The target is a phage protein from Ligilactobacillus saerimneri, possibly a single domain of it.

Target sequence: MAINLDERLNKTLTFTIGEKDYELAYSDDLVKETSNVMLSLADMQKQAEKISEKDTDEMSIEEQVKYVNNSIDKIHNAYVTALDNILGAGEGERLYNYYDHSTNRLATILDLLNEELQNAQKKQHVNRKQRRQAKYKSNQRD

Starting binder sequence: DEEEELEEALREAKKMLKSVNRKVREVFDNADDGEDGYESSEAVMMVFDVFSEAAAKLKEALKIREERRRR

The predicted pose of the binder on its target:
């Protein structure tokens, strides 16, 4: 009689997003793609640091438009790419169109995927062995 | 006056651009604390929203300038 580890290792959740079902588990792809979105923020912070207040005052309207639109596009593309890699090729753009071209909705989808899949994994982990000691005591004030 | 309206629209767009620097800095400062930091997507979307407001102001200014050129 063999012990079936797949029952314990292959736990998935089913998500309905934009009228399509996805069966997902917490995976390294989810962690990687979440990190890639944060790298876009770091790049934008570097770019913003290069632009001083004097440089902003000297920018033409055309330069301002280019800067702003490139920044919006960078964030949008990061979320589309992340969802493509997690949900399947083309799914990021499909959901963008389904949700009325809302990058906020794509970000919400990624956040909800992280929350639900992490919680499912953590519940399995914590219930079995380890009581949580991650809480920080912050009762001191300056 | 259309000149004043264009000047105001450009000024508002620049104020939004300057606030991007501030918001991004706040996000990084809060992330360094670890306990009071923003969630990852929340921080990104705060920055996205500031850029979106700036884009709207710039689009308004471009509209005013385009209407002026037709005269």
């Amino acid at each position: 009689m063999a012990i079936n580890l797949d029952e314990r290792l292959n736990k998935t959740l089913t998500f309905t997003i934009g009228e399509k079902d996805y069966e997902l588990a917490y995976s390294d792809d989810l962690v990687k793609e979440t990190s890639n979105v944060m790298l876009s923020l770091a790049d934008m912070q570097k770019q913003a640091e290069k632009i001083s207040e004097k440089d902003t005052d000297e920018m033409s309207i055309e330069e301002q438009v280019k800067y702003v639109n490139n920044s919006i596009d960078k964030i949008h593309n990061a979320y589309v790419t992340a969802l493509d890699n997690i949900l399947g090729a083309g799914e990021g753009e499909r959901l963008y169109n389904y949700y009325d071209h809302s990058t906020n909705r794509l970000a919400t989808i990624l956040d909800l995927l992280n929350e639900e899949l992490q919680n499912a994994q953590k519940k399995q982990h914590v219930n079995r062995k380890q009581r949580r000691q991650a809480k920080y005591k912050s009762n001191q004030r300056d | 006056d259309e000149e004043e309206e264009l000047e105001e629209a450009l000024r508002e767009a620049k104020k939004m651009l300057k606030s991007v620097n501030r918001k991004v800095r706040e996000v990084f400062d809060n992330a360094d604390d670890g306990e009071d930091g923003y969630e990852s997507s929340e921080a990104v979307m705060m920055v996205f929203d500031v850029f979106s407001e700036a884009a709207a102001k710039l689009k308004e200014a471009l509209k005013i300038r385009e209407e002026r050129r037709r005269r």

Every structure and outcome here comes from a computational prediction, and no binding has been measured.

What happens with methionine in place of Ala61, a residue in the binder's second helix that only grazes the target's Ile61?

Prediction: The mutant scores about level with the starting design, which is kept. Methionine reaches far enough to pack against that isoleucine, but the binder's Lys14 loses the target's Gln64, and there is no net gain.

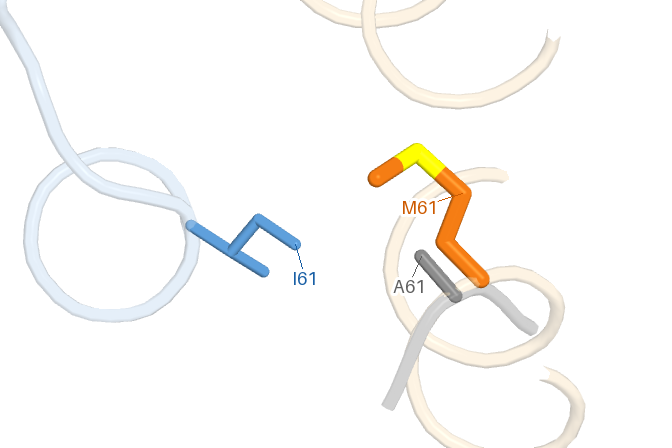
Methionine in place of binder Ala61 near target Ile61, with the old side chain gray, the new one orange and the target's residues blue. Here and below, any dashes link polar atoms that lie close in one sampled model; the text counts only contacts that most of the models share.

How does the binder fare with serine in place of Leu17 and leucine in place of Phe51? Leu17, in the first helix, rests on the target's Thr56, Gln64 and Tyr67, while Phe51, in the second, lies against its Met44, Tyr67, Val68, Ser71 and Ile72.

Prediction: This mutant scores far below the starting design, and its placement on the target is uncertain. Shrinking both side chains probably removes too much nonpolar surface, though either replacement could be responsible.

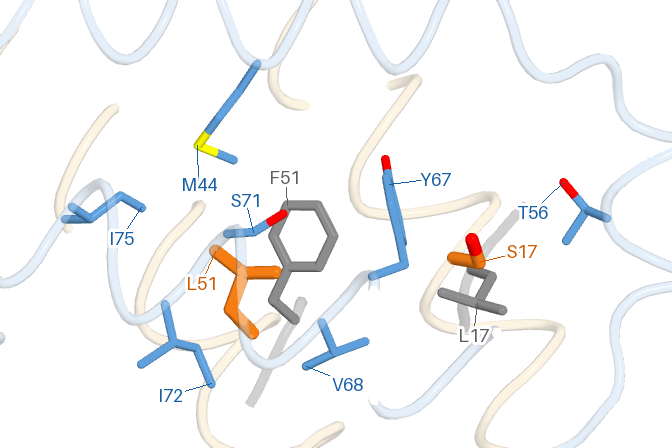
Serine in place of binder Leu17 and leucine in place of Phe51, among target residues including Met44, Thr56, Tyr67, Val68 and Ile72.

What about glutamate in place of Arg25, with isoleucine in place of Phe51? The first-helix arginine forms a salt bridge with the target's Glu49, and Phe51 covers the patch around the target's Val68.

Prediction: The pair scores far below the starting design, with no reliable bound arrangement. Glutamate may repel the target's Glu49, and isoleucine, branched near the backbone, may fit the patch poorly. The two effects cannot be separated.

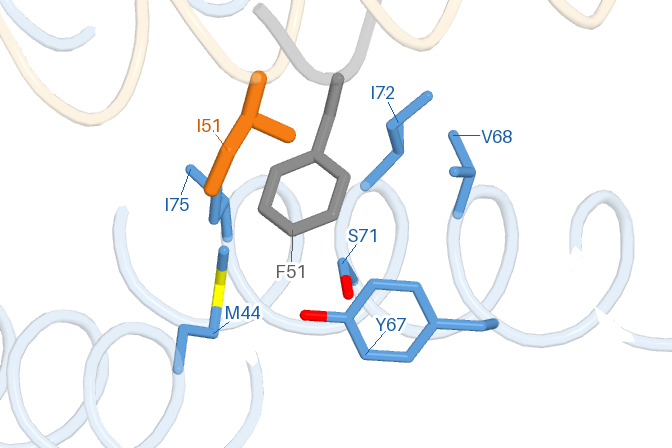
Isoleucine in place of binder Phe51, with target Met44, Tyr67, Val68, Ser71, Ile72 and Ile75.

What follows from arginine in place of Phe48, whose ring extends from the binder's second helix onto the target's Ile72, Ile75 and Thr103?

Prediction: This replacement alone puts the mutant far below the starting design and leaves its position in doubt. The likely cause is a charge forced into a largely nonpolar site, where little can compensate for the water it must shed.

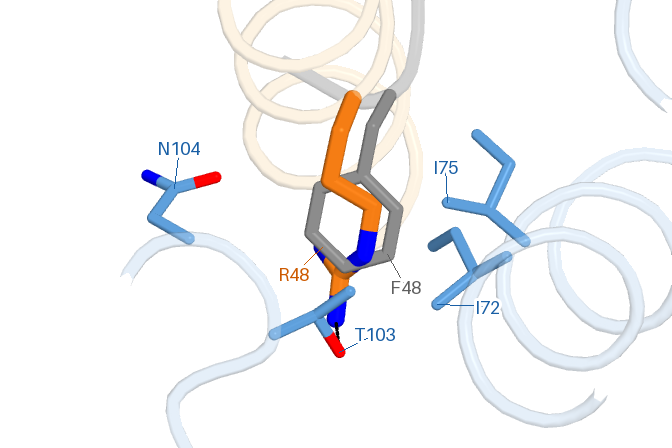
Arginine in place of binder Phe48, with target Ile72, Ile75, Thr103 and Asn104.

Next, what comes of histidine in place of Lys18 and aspartate in place of Ser52? The lysine lies along the target's Glu53 and Thr56 and forms a salt bridge with its Asp57. The serine just brushes the target's Ile72.

Prediction: The result scores far below the starting design, without a trustworthy placement. Histidine, shorter and mostly neutral, probably cannot keep the salt bridge, while aspartate brings a charge close to a nonpolar residue. Either or both may matter.

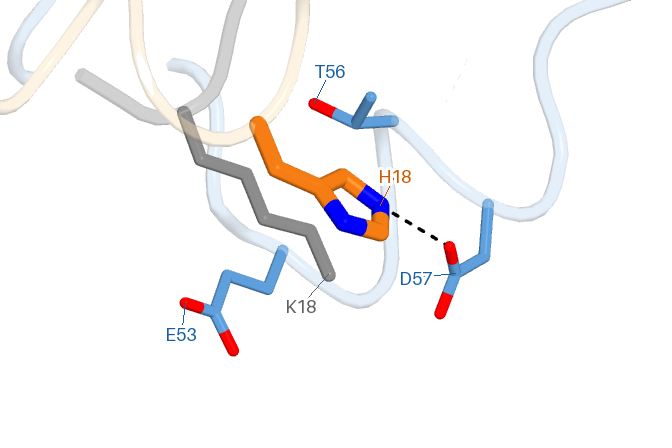
Histidine in place of binder Lys18, with target Glu53, Thr56 and Asp57.

How do phenylalanine in place of Val44 and leucine in place of Ala61 work together? Val44, in the second helix, nestles among the target's Val37, Met38, Leu41, Ile75 and Tyr79, whereas Ala61 hardly meets the target's Ile61.

Prediction: The mutant scores below the starting design, and how it would dock is unclear. Since the binder tolerated methionine at 61, crowding by the ring at 44 is the likelier explanation, although neither replacement is tested alone.

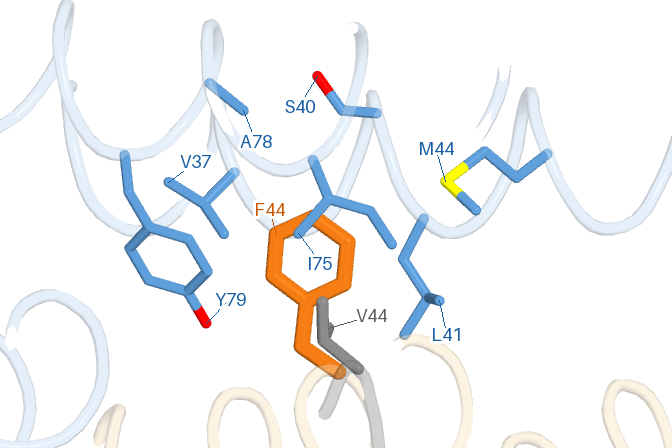
Phenylalanine in place of binder Val44, among target residues including Val37, Leu41, Ile75 and Tyr79.

What is the effect of arginine in place of Glu35 and glutamine in place of Glu42? Glu35, in the loop between the binder's helices, has no lasting contact with the target, and Glu42 only skims the target's Asp111.

Prediction: The score is essentially unchanged, so the starting design remains the best design so far. Arginine finds no steady partner and glutamine stays at the fringe, suggesting that charge matters little at these positions.

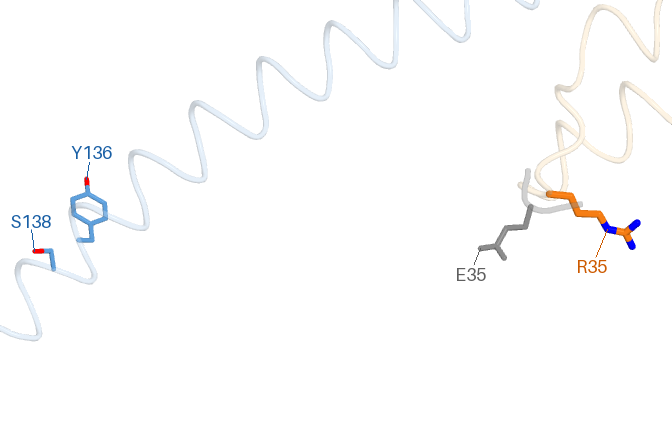
Arginine in place of binder Glu35, with target Tyr136 and Ser138.

What happens with isoleucine in place of Leu62, which sits late in the binder's second helix against the target's Ile61 and Val65?

Prediction: The mutant scores about the same and is set aside. Isoleucine keeps the target's Ile61 but loses its Val65. The binder's Lys14 also trades a backbone hydrogen bond to the target's Asp57 for a salt bridge, and leaves its Gln64. This end of the interface seems to tolerate small changes of shape.

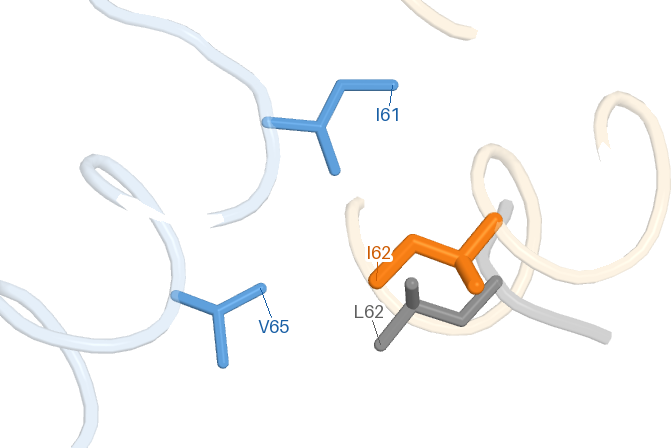
Isoleucine in place of binder Leu62, with target Ile61 and Val65.

What about phenylalanine in place of Gly37 and arginine in place of Ala55? The loop glycine makes no regular contact, and the second-helix alanine lightly touches the target's Val68, Asn69 and Ile72.

Prediction: This mutant scores above the starting design and becomes the best design so far, carrying both replacements forward. Arg55 packs against the target's Val68 and Ile72, and the binder's Leu58 gains the target's Ile61. Arginine's long hydrocarbon stem may cover nonpolar surface while its charged tip stays in water. Phe37 has no steady contact, but an effect on the loop's shape cannot be excluded.

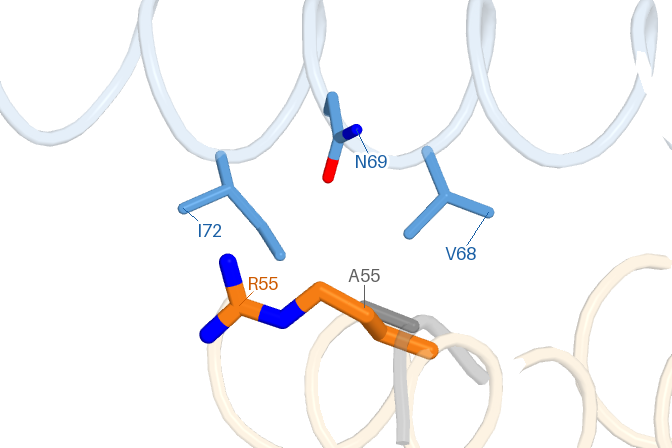
Arginine in place of binder Ala55, with target Val68, Asn69 and Ile72.

How does this design respond to isoleucine in place of Val20 and lysine in place of Arg25? Here both first-helix residues make only glancing contact, Val20 with the target's Ala48 and Arg25 with its Gln45 and Glu49.

Prediction: The mutant is about even with the best design so far, and neither replacement is kept. Ile20 grazes the target's Ala48 and Tyr67, and Lys25 its Gln45. Similar chemistry at loosely engaged positions probably changes little.

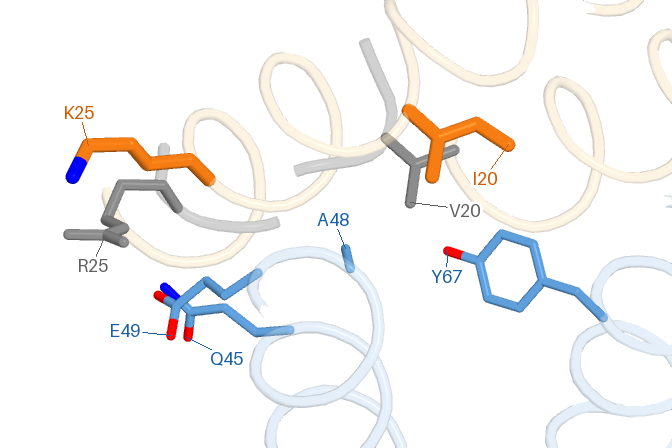
Isoleucine in place of binder Val20 and lysine in place of Arg25, with target Gln45, Ala48, Glu49 and Tyr67.

What follows from glutamine in place of Leu10 and isoleucine in place of Tyr38? Leu10, in the first helix, leans on the target's Ile61, and the loop tyrosine on the target's Met38.

Prediction: The score hardly moves, and the best design so far stands. Gln10 still meets the target's Ile61, while Ile38 loses steady contact. Elsewhere, the binder's Val24 and Met45 pick up the target's Met44 and Tyr79 respectively, and its Phe28 leaves the target's Leu41. These shifts may offset one another.

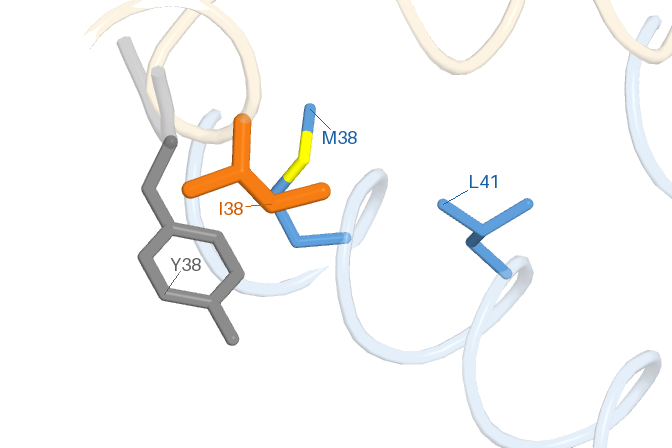
Isoleucine in place of binder Tyr38, with target Met38 and Leu41.

What comes of phenylalanine in place of Leu17 and leucine in place of Ser52? Leu17 now rests on the target's Gln64, Tyr67 and Val68, and Ser52 is just within reach of its Ile72.

Prediction: Together they score above the best design so far, and both are kept. Phe17 retains leucine's partners and adds the target's Thr56 and Met59, while Leu52 packs against its Ile72. The binder's Met45 gains a contact, and its Leu10, Lys18 and Val24 each give up some packing. Fuller nonpolar coverage plausibly explains the gain, though the credit cannot be divided.

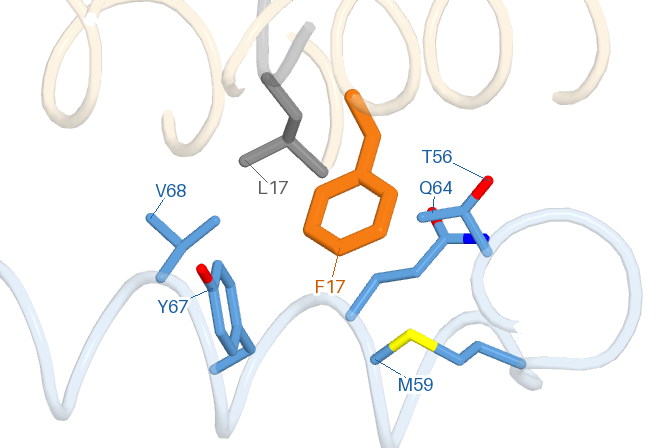
Phenylalanine in place of binder Leu17, with target Thr56, Met59, Gln64, Tyr67 and Val68.

What happens with asparagine in place of Ser41? This serine, at the start of the binder's second helix, hydrogen bonds to the target's Tyr79 and Asp111 and packs against its Tyr79 and Ala107.

Prediction: The mutant scores on a par with the best design so far and is not adopted. Asparagine keeps the bond to the target's Tyr79 and bonds to the backbone of its Ala107 instead of to Asp111. The binder's Phe37 gains packing, while its Val44 loses some. One small polar side chain apparently can stand in for another here.

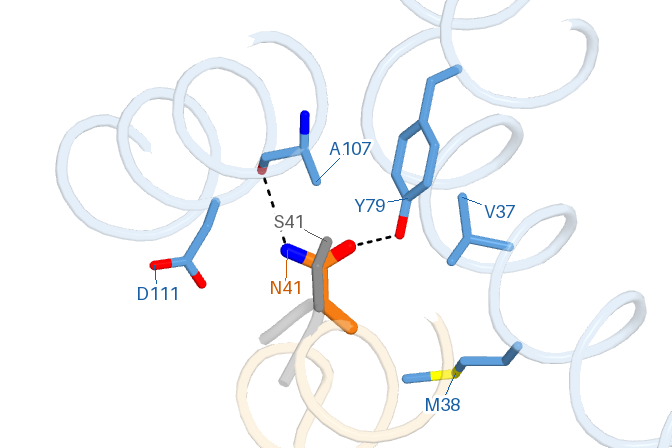
Asparagine in place of binder Ser41, with target Val37, Met38, Tyr79, Ala107 and Asp111.

And what about phenylalanine in place of Leu52, the binder residue now packed against the target's Ile72?

Prediction: The mutant scores below the best design so far, so leucine stays. The ring still meets the target's Ile72, and the binder's loop gains contacts, but its Lys14 and Ser41 lose hydrogen bonds to the target's Asp57 and Tyr79 respectively. The extra bulk may nudge the whole binder out of position.

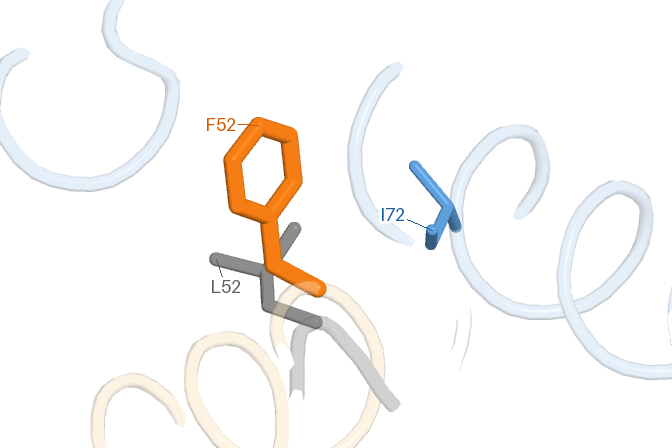
Phenylalanine in place of binder Leu52, with target Ile72.

How does leucine in place of Phe51 fare on its own? In the current design, the ring contacts the target's Tyr67, Val68, Ser71 and Ile72.

Prediction: The mutant scores above the best design so far and takes its place. Leu51 gives up the target's Tyr67, keeps the other partners and reaches its Met44. The binder's Asp49 gains a hydrogen bond to the target's Asn104, and its Lys18 and Val24 recover packing, though Arg55 loses the target's Val68. A smaller side chain may let the helices settle more closely. The earlier drop with Leu51 may therefore reflect the accompanying Ser17, or the different surrounding residues.

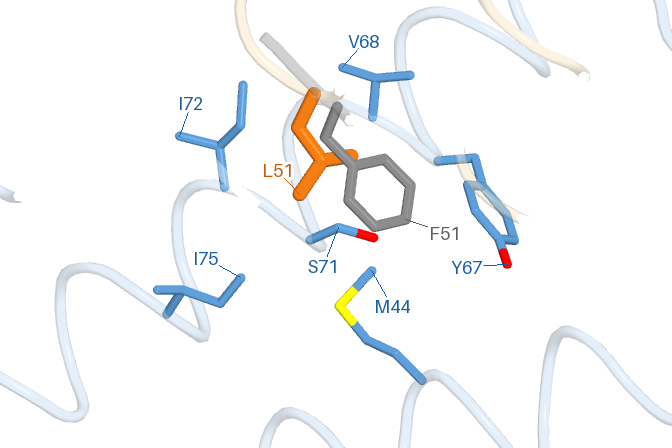
Leucine in place of binder Phe51, with target Met44, Tyr67, Val68, Ser71, Ile72 and Ile75.

What is the effect of phenylalanine in place of Val44 with asparagine in place of Phe48? Val44 contacts the target's Met38, Leu41, Ile75 and Tyr79, and Phe48 its Ile72, Ile75 and Thr103.

Prediction: The mutant falls far below the best design so far. Phe44 exchanges the target's Met38 for its Val37. Asn48 keeps the target's Ile75 and hydrogen bonds to its Asn104, but loses Ile72 and Thr103. The binder's neighbouring Met45 and Val47 also lose packing. Crowding at 44 and lost nonpolar coverage at 48 would both fit the earlier mutants.

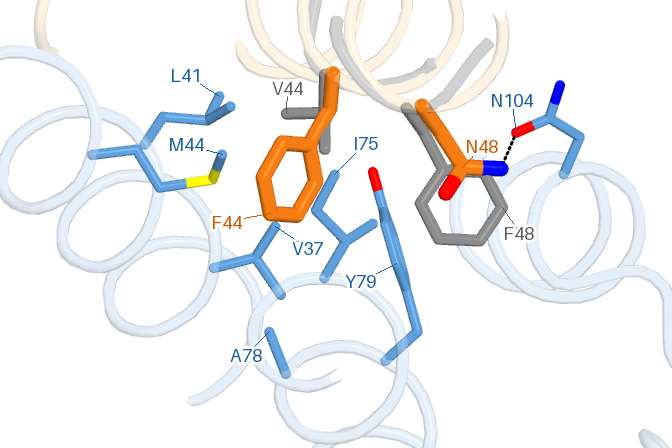
Phenylalanine in place of binder Val44 and asparagine in place of Phe48, among target residues including Leu41, Ile75, Tyr79 and Asn104.

What follows from tyrosine in place of Phe28 and serine in place of Asp36? The first-helix ring lies on the target's Leu41, Ala42 and Gln45, while the loop aspartate has no consistent partner.

Prediction: The mutant roughly matches the best design so far, and neither replacement is retained. Tyr28 keeps the target's Ala42 and Gln45 but loses its Leu41, Ser36 stays unengaged, and the binder's Arg22 gains a salt bridge with the target's Glu53. The site seems to accept either ring.

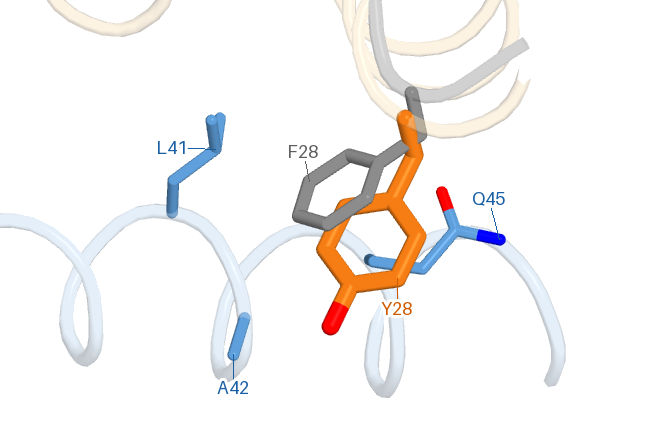
Tyrosine in place of binder Phe28, with target Leu41, Ala42 and Gln45.

The best design overall carries Phe17, Phe37, Leu51, Leu52 and Arg55. It scores far above the starting design, and its interface is predicted with confidence.

Final binder sequence: DEEEELEEALREAKKMFKSVNRKVREVFDNADDGEDFYESSEAVMMVFDVLLEARAKLKEALKIREERRRR

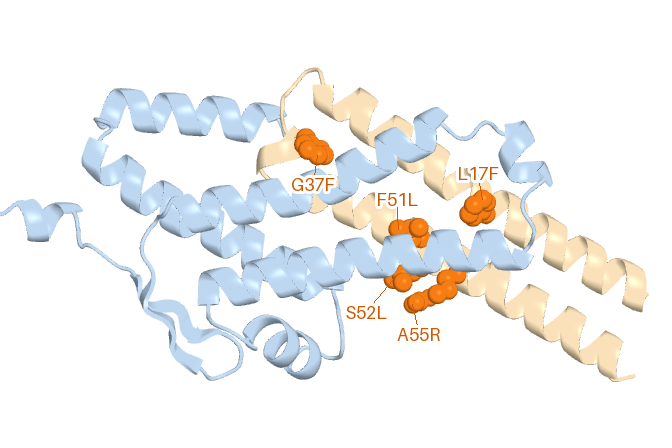
The whole final complex, with the target pale blue, the binder pale orange and the side chains that differ from the start as orange spheres.

For this target, the predictions favor a nonpolar face with carefully sized side chains. The binder's second helix carries much of it, with compact Val44 near the target's Leu41 and Tyr79, Phe48 on the target's Ile72 and Ile75, and Leu51 by the target's Met44 and Val68. The binder's Met45 and Leu58 extend that face. A ring at binder position 17, leucine at 52 and arginine at 55 also appear favorable, though each arrived as part of a pair.

Around this core, the predictions favor keeping the binder's Lys14 and Lys18 by the target's Asp57, a small hydrogen-bonding residue at 41 by the target's Tyr79, and a ring at 28. Binder positions 10, 20, 35, 36, 38, 42 and 62 look more forgiving.

The clearest things to avoid in the binder are arginine at 48 and phenylalanine at 52. Paired replacements also cast doubt on asparagine at 48, a ring at 44, serine at 17, histidine at 18, isoleucine at 51 and a negative charge at 25 or 52.